# Mutating a nanobody against a DUF1858 protein

The target is a DUF1858 domain-containing protein from Clostridia.

Target sequence: MLIQSNMTLLSIVGEYPQTESVFREYDDVVGDCLLCKNLFDTVEFVSKEYPIDEEDLLCKLNEAVEKDVPQDF

Starting nanobody, numbered sequentially along its chain: QVQLVESGGGLVQAGGSLRLSCAASGIILADKHNGWYRQAPGKERELVAGIYWEDGRTYYADSVKGRFTISRDNAKNTVYLQMNSLKPEDTAVYYCAAVDTGFRLKIYWGQGTQVTVSS

All structures and outcomes here come from computer predictions of the interface, not from measurements.

Round 1. Problem: True or false: relative to the starting design, I51L would favor binding. Solution: False; predicted binding is about the same. Either side chain at this CDR2 position only grazes target F40. Binder Y37 gains a hydrogen bond to target S11, without evident benefit, and the starting design remains the current lead.

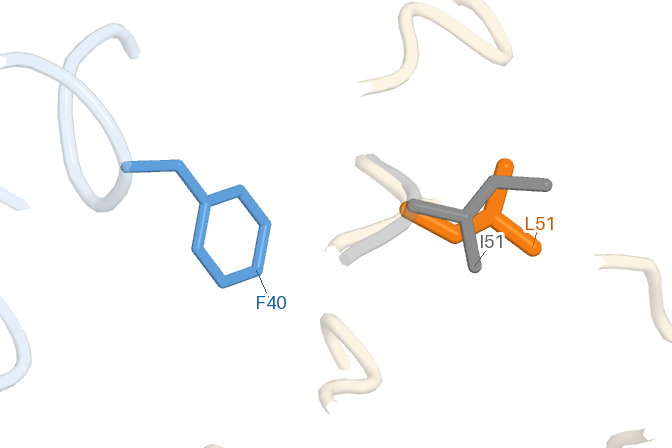
I51L beside target F40, with the old side chain gray, the new one orange and target residues blue. Dashes in these pictures mark polar contacts in a single prediction; the description keeps to bonds found in a majority of the models.

Round 2. Problem: Would Y52D be expected to raise or lower binding relative to the current lead? Solution: Lower it, most likely. The CDR2 tyrosine lies against target K37 through F40 and hydrogen-bonds to the backbone of L39 and F40. Aspartate, short and charged, scarcely reaches that stretch, which probably explains the loss.

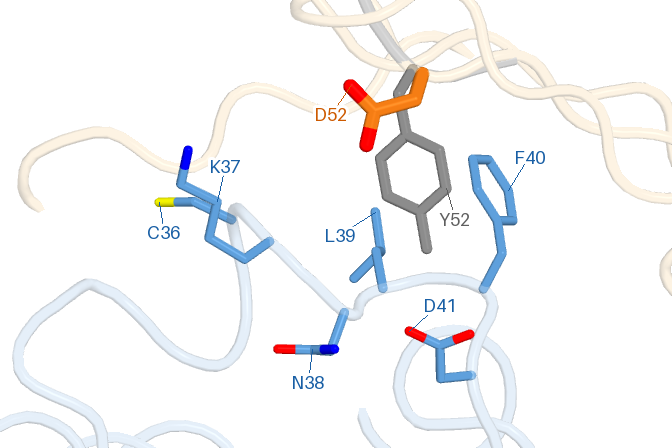
Y52D beside target residues C36 through D41.

Round 3. Problem: H33N: keep or toss? Solution: Keep; predicted binding improves, giving a new lead. In CDR1, asparagine does what histidine did, hydrogen-bonding to the backbone of target C36 and resting against L39 and F40. The smaller side chain may fit more comfortably, but the contacts do not explain the gain.

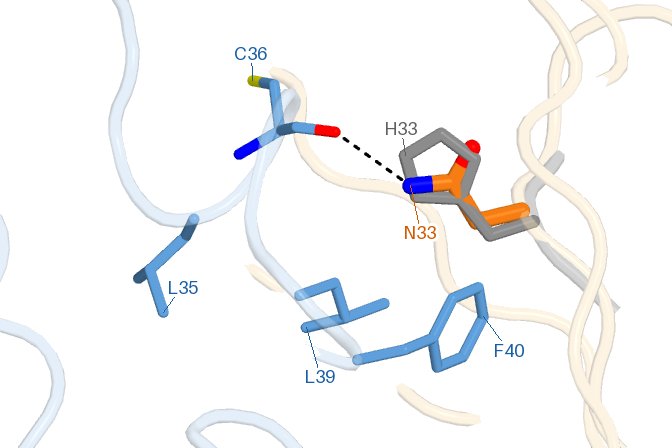
H33N with target L35, C36, L39 and F40.

Round 4. Problem: True or false: L105F would favor binding over the current lead. Solution: True, by prediction, and it carries forward. This CDR3 position keeps its contacts with target V13 and E20, including a backbone hydrogen bond to E20, and trades L35 for L39. The broader ring plausibly covers this largely hydrophobic patch better. Binder T101 also gains contacts with target R24 and L39.

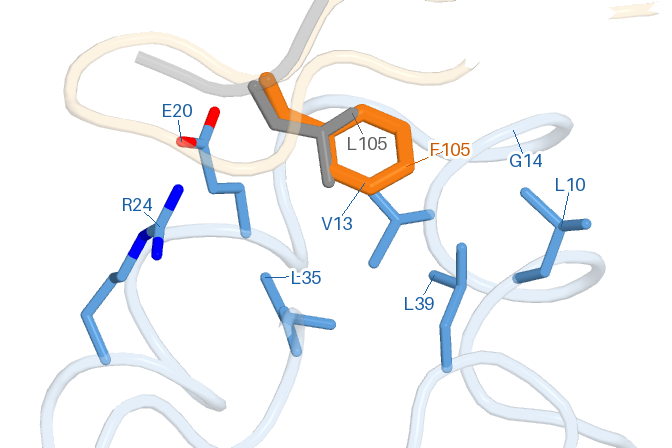
L105F among target residues including V13, E20, L35 and L39.

Round 5. Problem: Would N33R, Y52P and R57T together raise or lower binding? Solution: Lower it sharply, the prediction says. In the current lead, all three positions, spread over CDR1 and CDR2, hydrogen-bond to the target backbone between C36 and F40. The mutant cannot be placed reliably, so its contacts are unknown and no single mutation takes the blame.

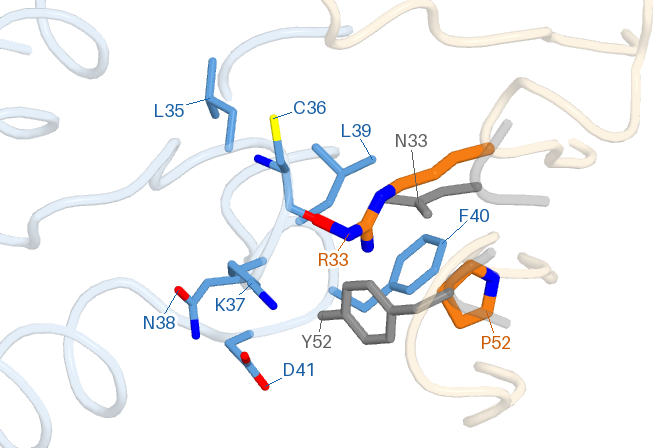
N33R and Y52P with target residues L35 through D41.

Round 6. Problem: Y52H, R57G and Y59F: keep or toss? Solution: Toss; predicted binding is far worse. The original CDR2 residues hold the target's K37 to F40 stretch, with both tyrosines against F40. Trimming all three may loosen that grip, though no dependable pose emerges to show how.

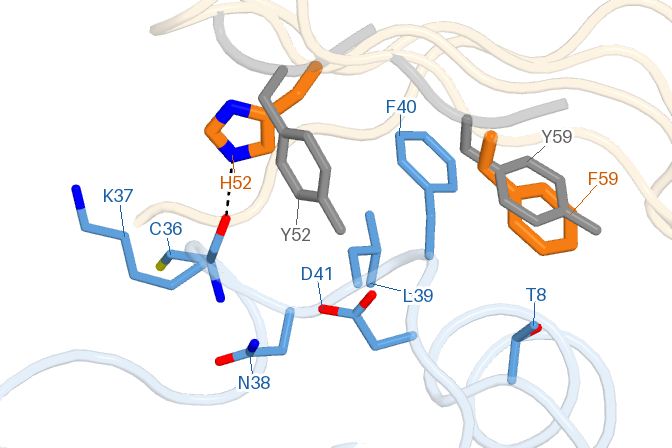
Y52H and Y59F with target T8 and C36 through D41.

Round 7. Problem: True or false: F103L would favor binding. Solution: False; binding is expected to stay about level, and the current lead stands. Both side chains at this CDR3 position merely brush target E20 and R24, so there is little contact to lose.

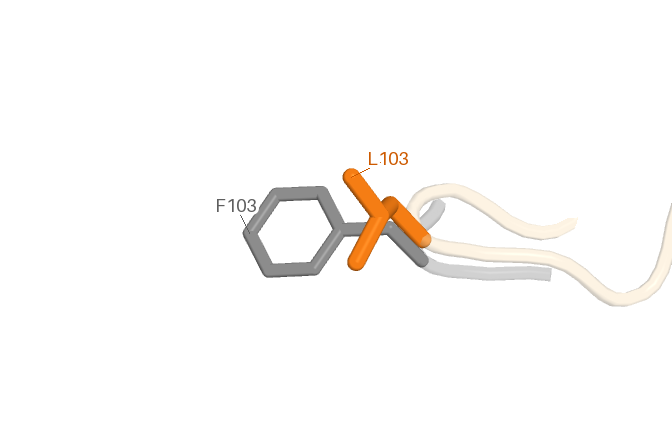
F103L, with no target residue near enough to draw.

Round 8. Problem: Would G102P, F103Y and I107M, all in CDR3, raise or lower binding? Solution: Neither, as modelled, so none carries forward. Proline, which has no backbone NH, exchanges glycine's hydrogen bond to target R24 for packing against C36. Binder Y103 stays peripheral, while M107 settles onto target L10, which isoleucine only skimmed. Gains and losses may cancel.

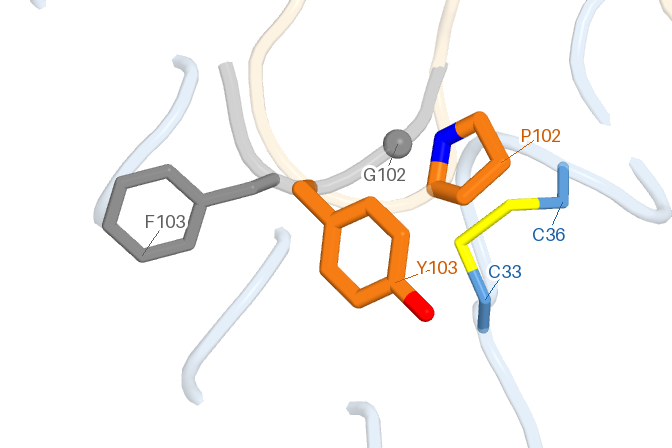
G102P and F103Y near target C33 and C36.

Round 9. Problem: V99I: keep or toss? Solution: Keep; computed binding improves, and this becomes the current lead. Both CDR3 side chains touch target L10 and L39, and isoleucine's extra carbon may fill the space between these leucines better. Nearby packing rearranges too: binder F105, for instance, gains target L10 and G14 but releases L39.

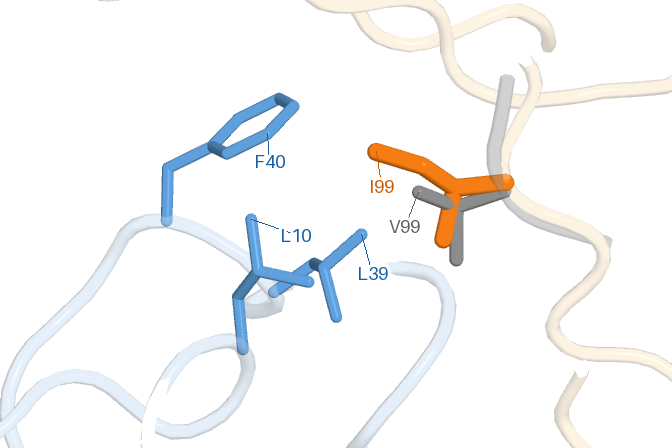
V99I with target L10, L39 and F40.

Round 10. Problem: True or false: Y52R, Y59I and G102R together would favor binding. Solution: True; predicted binding improves, and all three carry forward. Binder R52 retains only target F40 from tyrosine's many contacts, I59 reaches target L10 as well as F40, and R102 loses glycine's bond to target R24 without finding a stable partner. The nanobody shifts, and its framework Y37 now hydrogen-bonds to the backbone of target L10 and packs against G14. That may outweigh losing the bond from binder N33 to target C36 and the salt bridge from binder E54 to target K37.

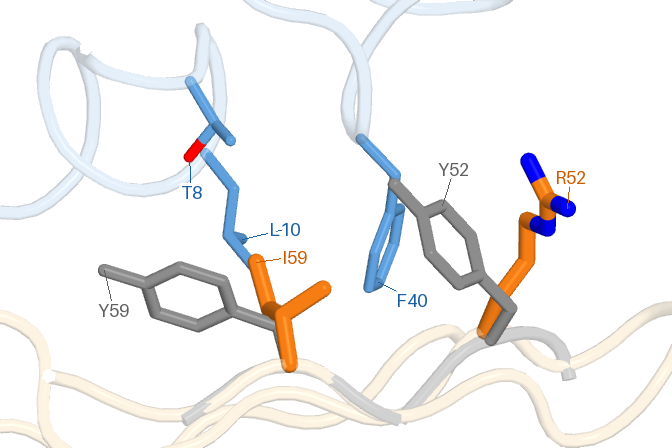
Y52R and Y59I with target T8, L10 and F40, the old binder overlaid on the new pose.

Round 11. Problem: Would the reversal R52Y be expected to raise or lower binding? Solution: Lower it, most likely. Where arginine touched only target F40, tyrosine recovers K37 through F40 and adds a hydrogen bond to D41. But the pose moves, pulling binder Y37 off target L10, G14 and E15. That helix seems to matter more than the recovered contacts.

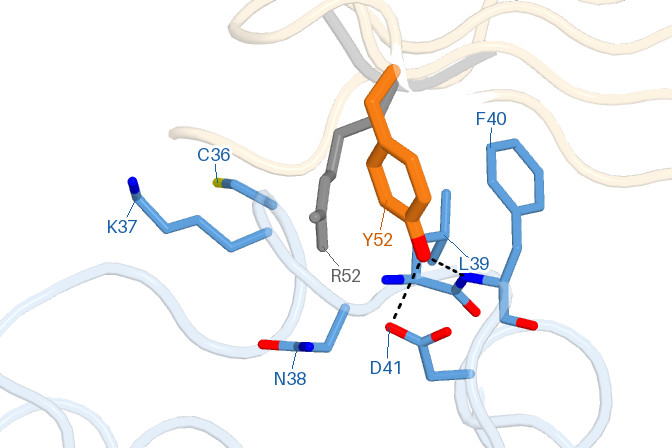
R52Y with target C36 through D41, the old binder overlaid on the new pose.

Round 12. Problem: F105L: keep or toss? Solution: Toss; predicted binding falls steeply. Leucine still meets target V13 and E20 and picks up P17, but loses L35 and L39. Together with round 4, this suggests that the larger ring spans the patch better in either pose.

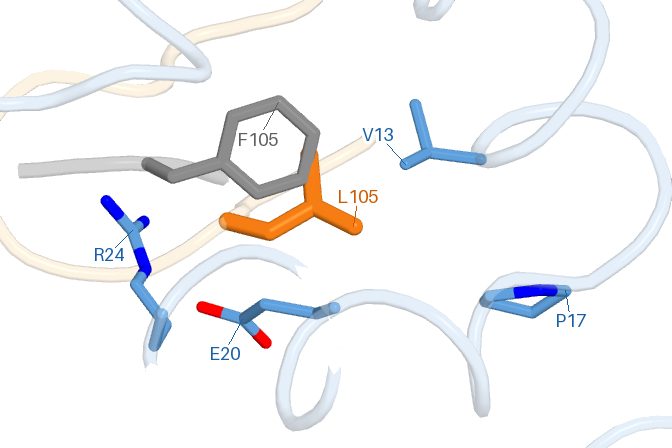
F105L with target V13, P17, E20 and R24, the old binder overlaid on the new pose.

Round 13. Problem: True or false: R52Y, I59Y and F103R would favor binding. Solution: False; they are predicted to disfavor it. Binder Y52 regains target C36 through F40, Y59 loses target L10, and position 103 goes from no stable contact to grazing target E20 and R24. The pose shifts and binder Y37 again leaves the helix, a plausible cause.

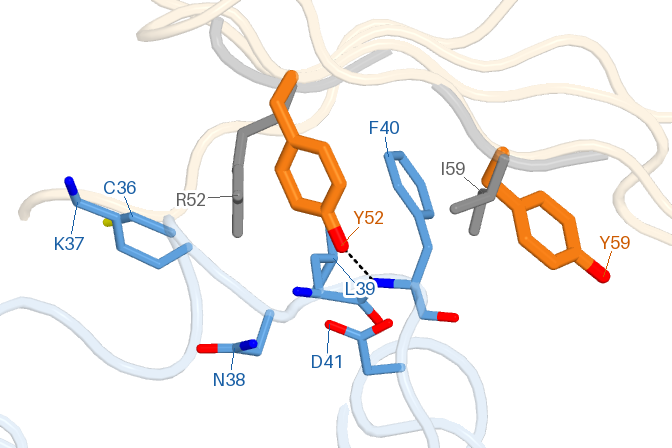
R52Y and I59Y with target C36 through D41, the old binder overlaid on the new pose.

Round 14. Problem: Would R52Y, E54V and I59Y raise or lower binding? Solution: Lower it, by prediction. The tyrosines behave as in round 13, and binder Y37 loses the same helix contacts. Also in CDR2, valine replaces an unengaged glutamate and makes only glancing contact with target C36, apparently too little to compensate.

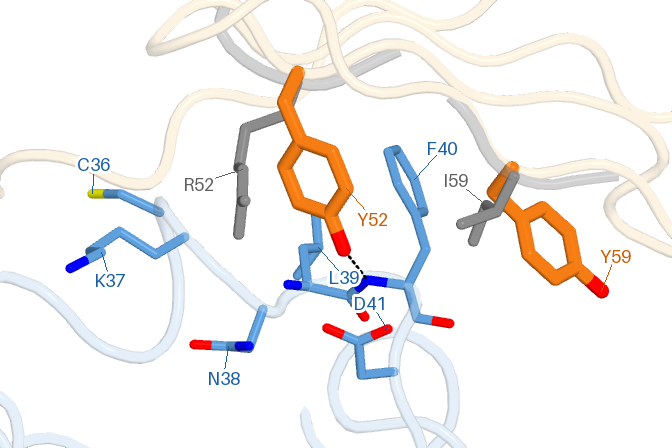
R52Y and I59Y beside target C36 through D41, with the old binder superimposed on the new pose.

Round 15. Problem: N33W: keep or toss? Solution: Toss; modelled binding is much worse. Tryptophan keeps asparagine's contacts with target L39 and F40 and even adds a hydrogen bond to the C36 backbone. Its bulk, however, probably forces the accompanying shift in pose, which takes binder Y37 off the target helix.

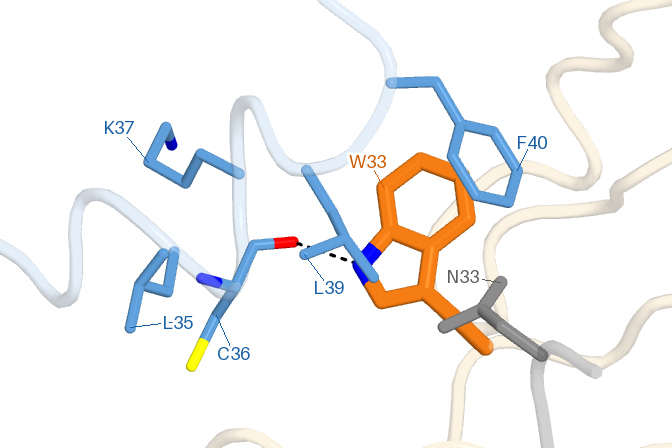
N33W with target L35, C36, K37, L39 and F40.

Round 16. Problem: True or false: K106H would favor binding. Solution: False; predicted binding hardly moves, and the current lead stays. Neither residue at this CDR3 position holds a lasting contact. Binder F105 loses target L39, at no apparent cost.

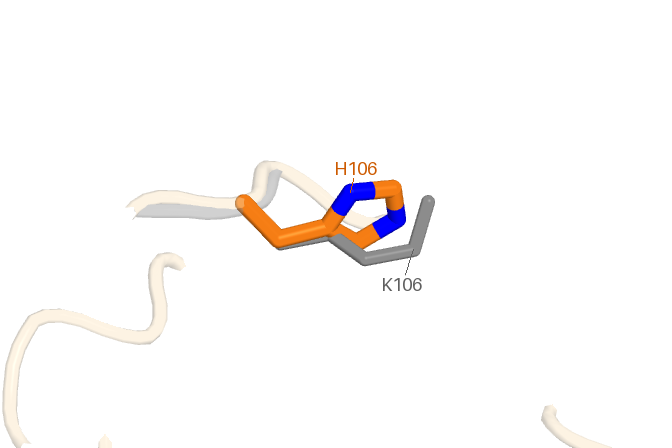
K106H, with no target residue near enough to draw.

Round 17. Problem: Would I59Y alone be expected to raise or lower binding? Solution: Lower it, most likely. Isoleucine bridges target L10 and F40, whereas tyrosine touches only F40. The nanobody shifts and its Y37 lets go of the helix, even with R52 present. With round 11, this suggests that binder R52 and I59 both support the current lead's pose.

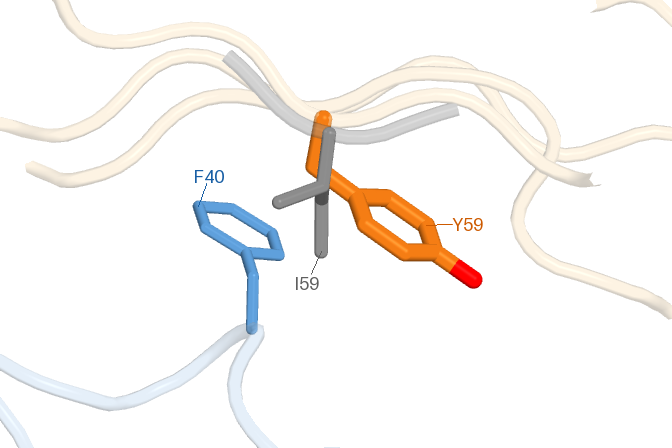
I59Y with target F40, the old binder overlaid on the new pose.

Round 18. Problem: R57H: keep or toss? Solution: Toss; computed binding worsens greatly. This CDR2 arginine only skims target F40 and D41, and histidine makes no stable contact, so direct contacts hardly explain such a drop. Attraction between arginine and the acidic D41 may help orient the nanobody, since the mutant shifts and binder Y37 loses the helix.

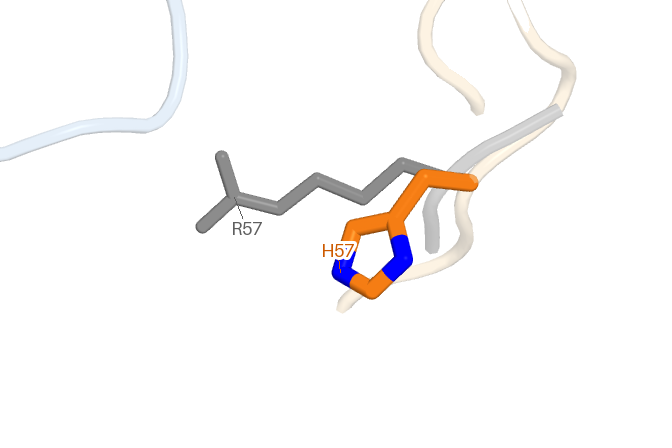
R57H, with the old binder overlaid on the new pose and no target residue near enough to draw.

The best design overall comes from round 10 and carries H33N, Y52R, Y59I, V99I, G102R and L105F. It is predicted to bind far better than the start, with a confidently modelled interface.

Final sequence: QVQLVESGGGLVQAGGSLRLSCAASGIILADKNNGWYRQAPGKERELVAGIRWEDGRTIYADSVKGRFTISRDNAKNTVYLQMNSLKPEDTAVYYCAAIDTRFRFKIYWGQGTQVTVSS

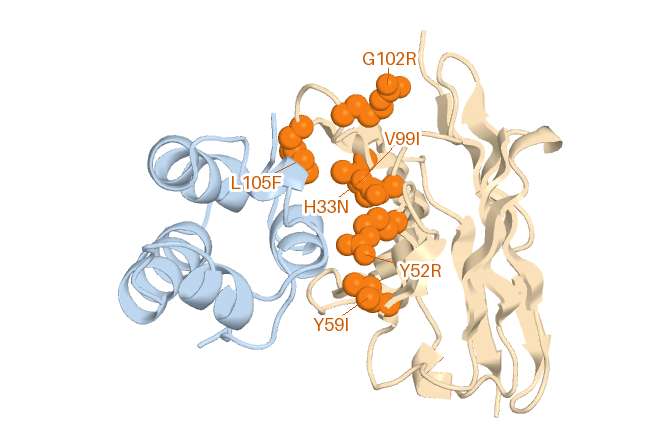
The final complex, with the target pale blue, the binder pale orange and mutated side chains as orange spheres.

So what does this target want? The predictions favor a binder that covers target L39 and F40 while also holding the helix from L10 to E15. The nanobody's framework does much of the holding, through Y37, R45, L47 and W109. In CDR3, the favored side chains are hydrophobic: a phenylalanine at 105 across target V13, E20, L35 and L39, and an isoleucine at 99 against target L39.

Around target F40, the predictions favor a compact asparagine at binder position 33, arginines at 52 and 57, and an isoleucine at 59 that also reaches target L10. Binder positions 51, 103 and 106 tolerate the single swaps tried, while R102 is never tested alone.

They disfavor tryptophan at 33, aspartate at 52, histidine at 57, leucine at 105 and a return to tyrosine at 52 or 59. Above all, extra contacts with target C36 through F40 appear to be a poor trade when they pull binder Y37 off the helix.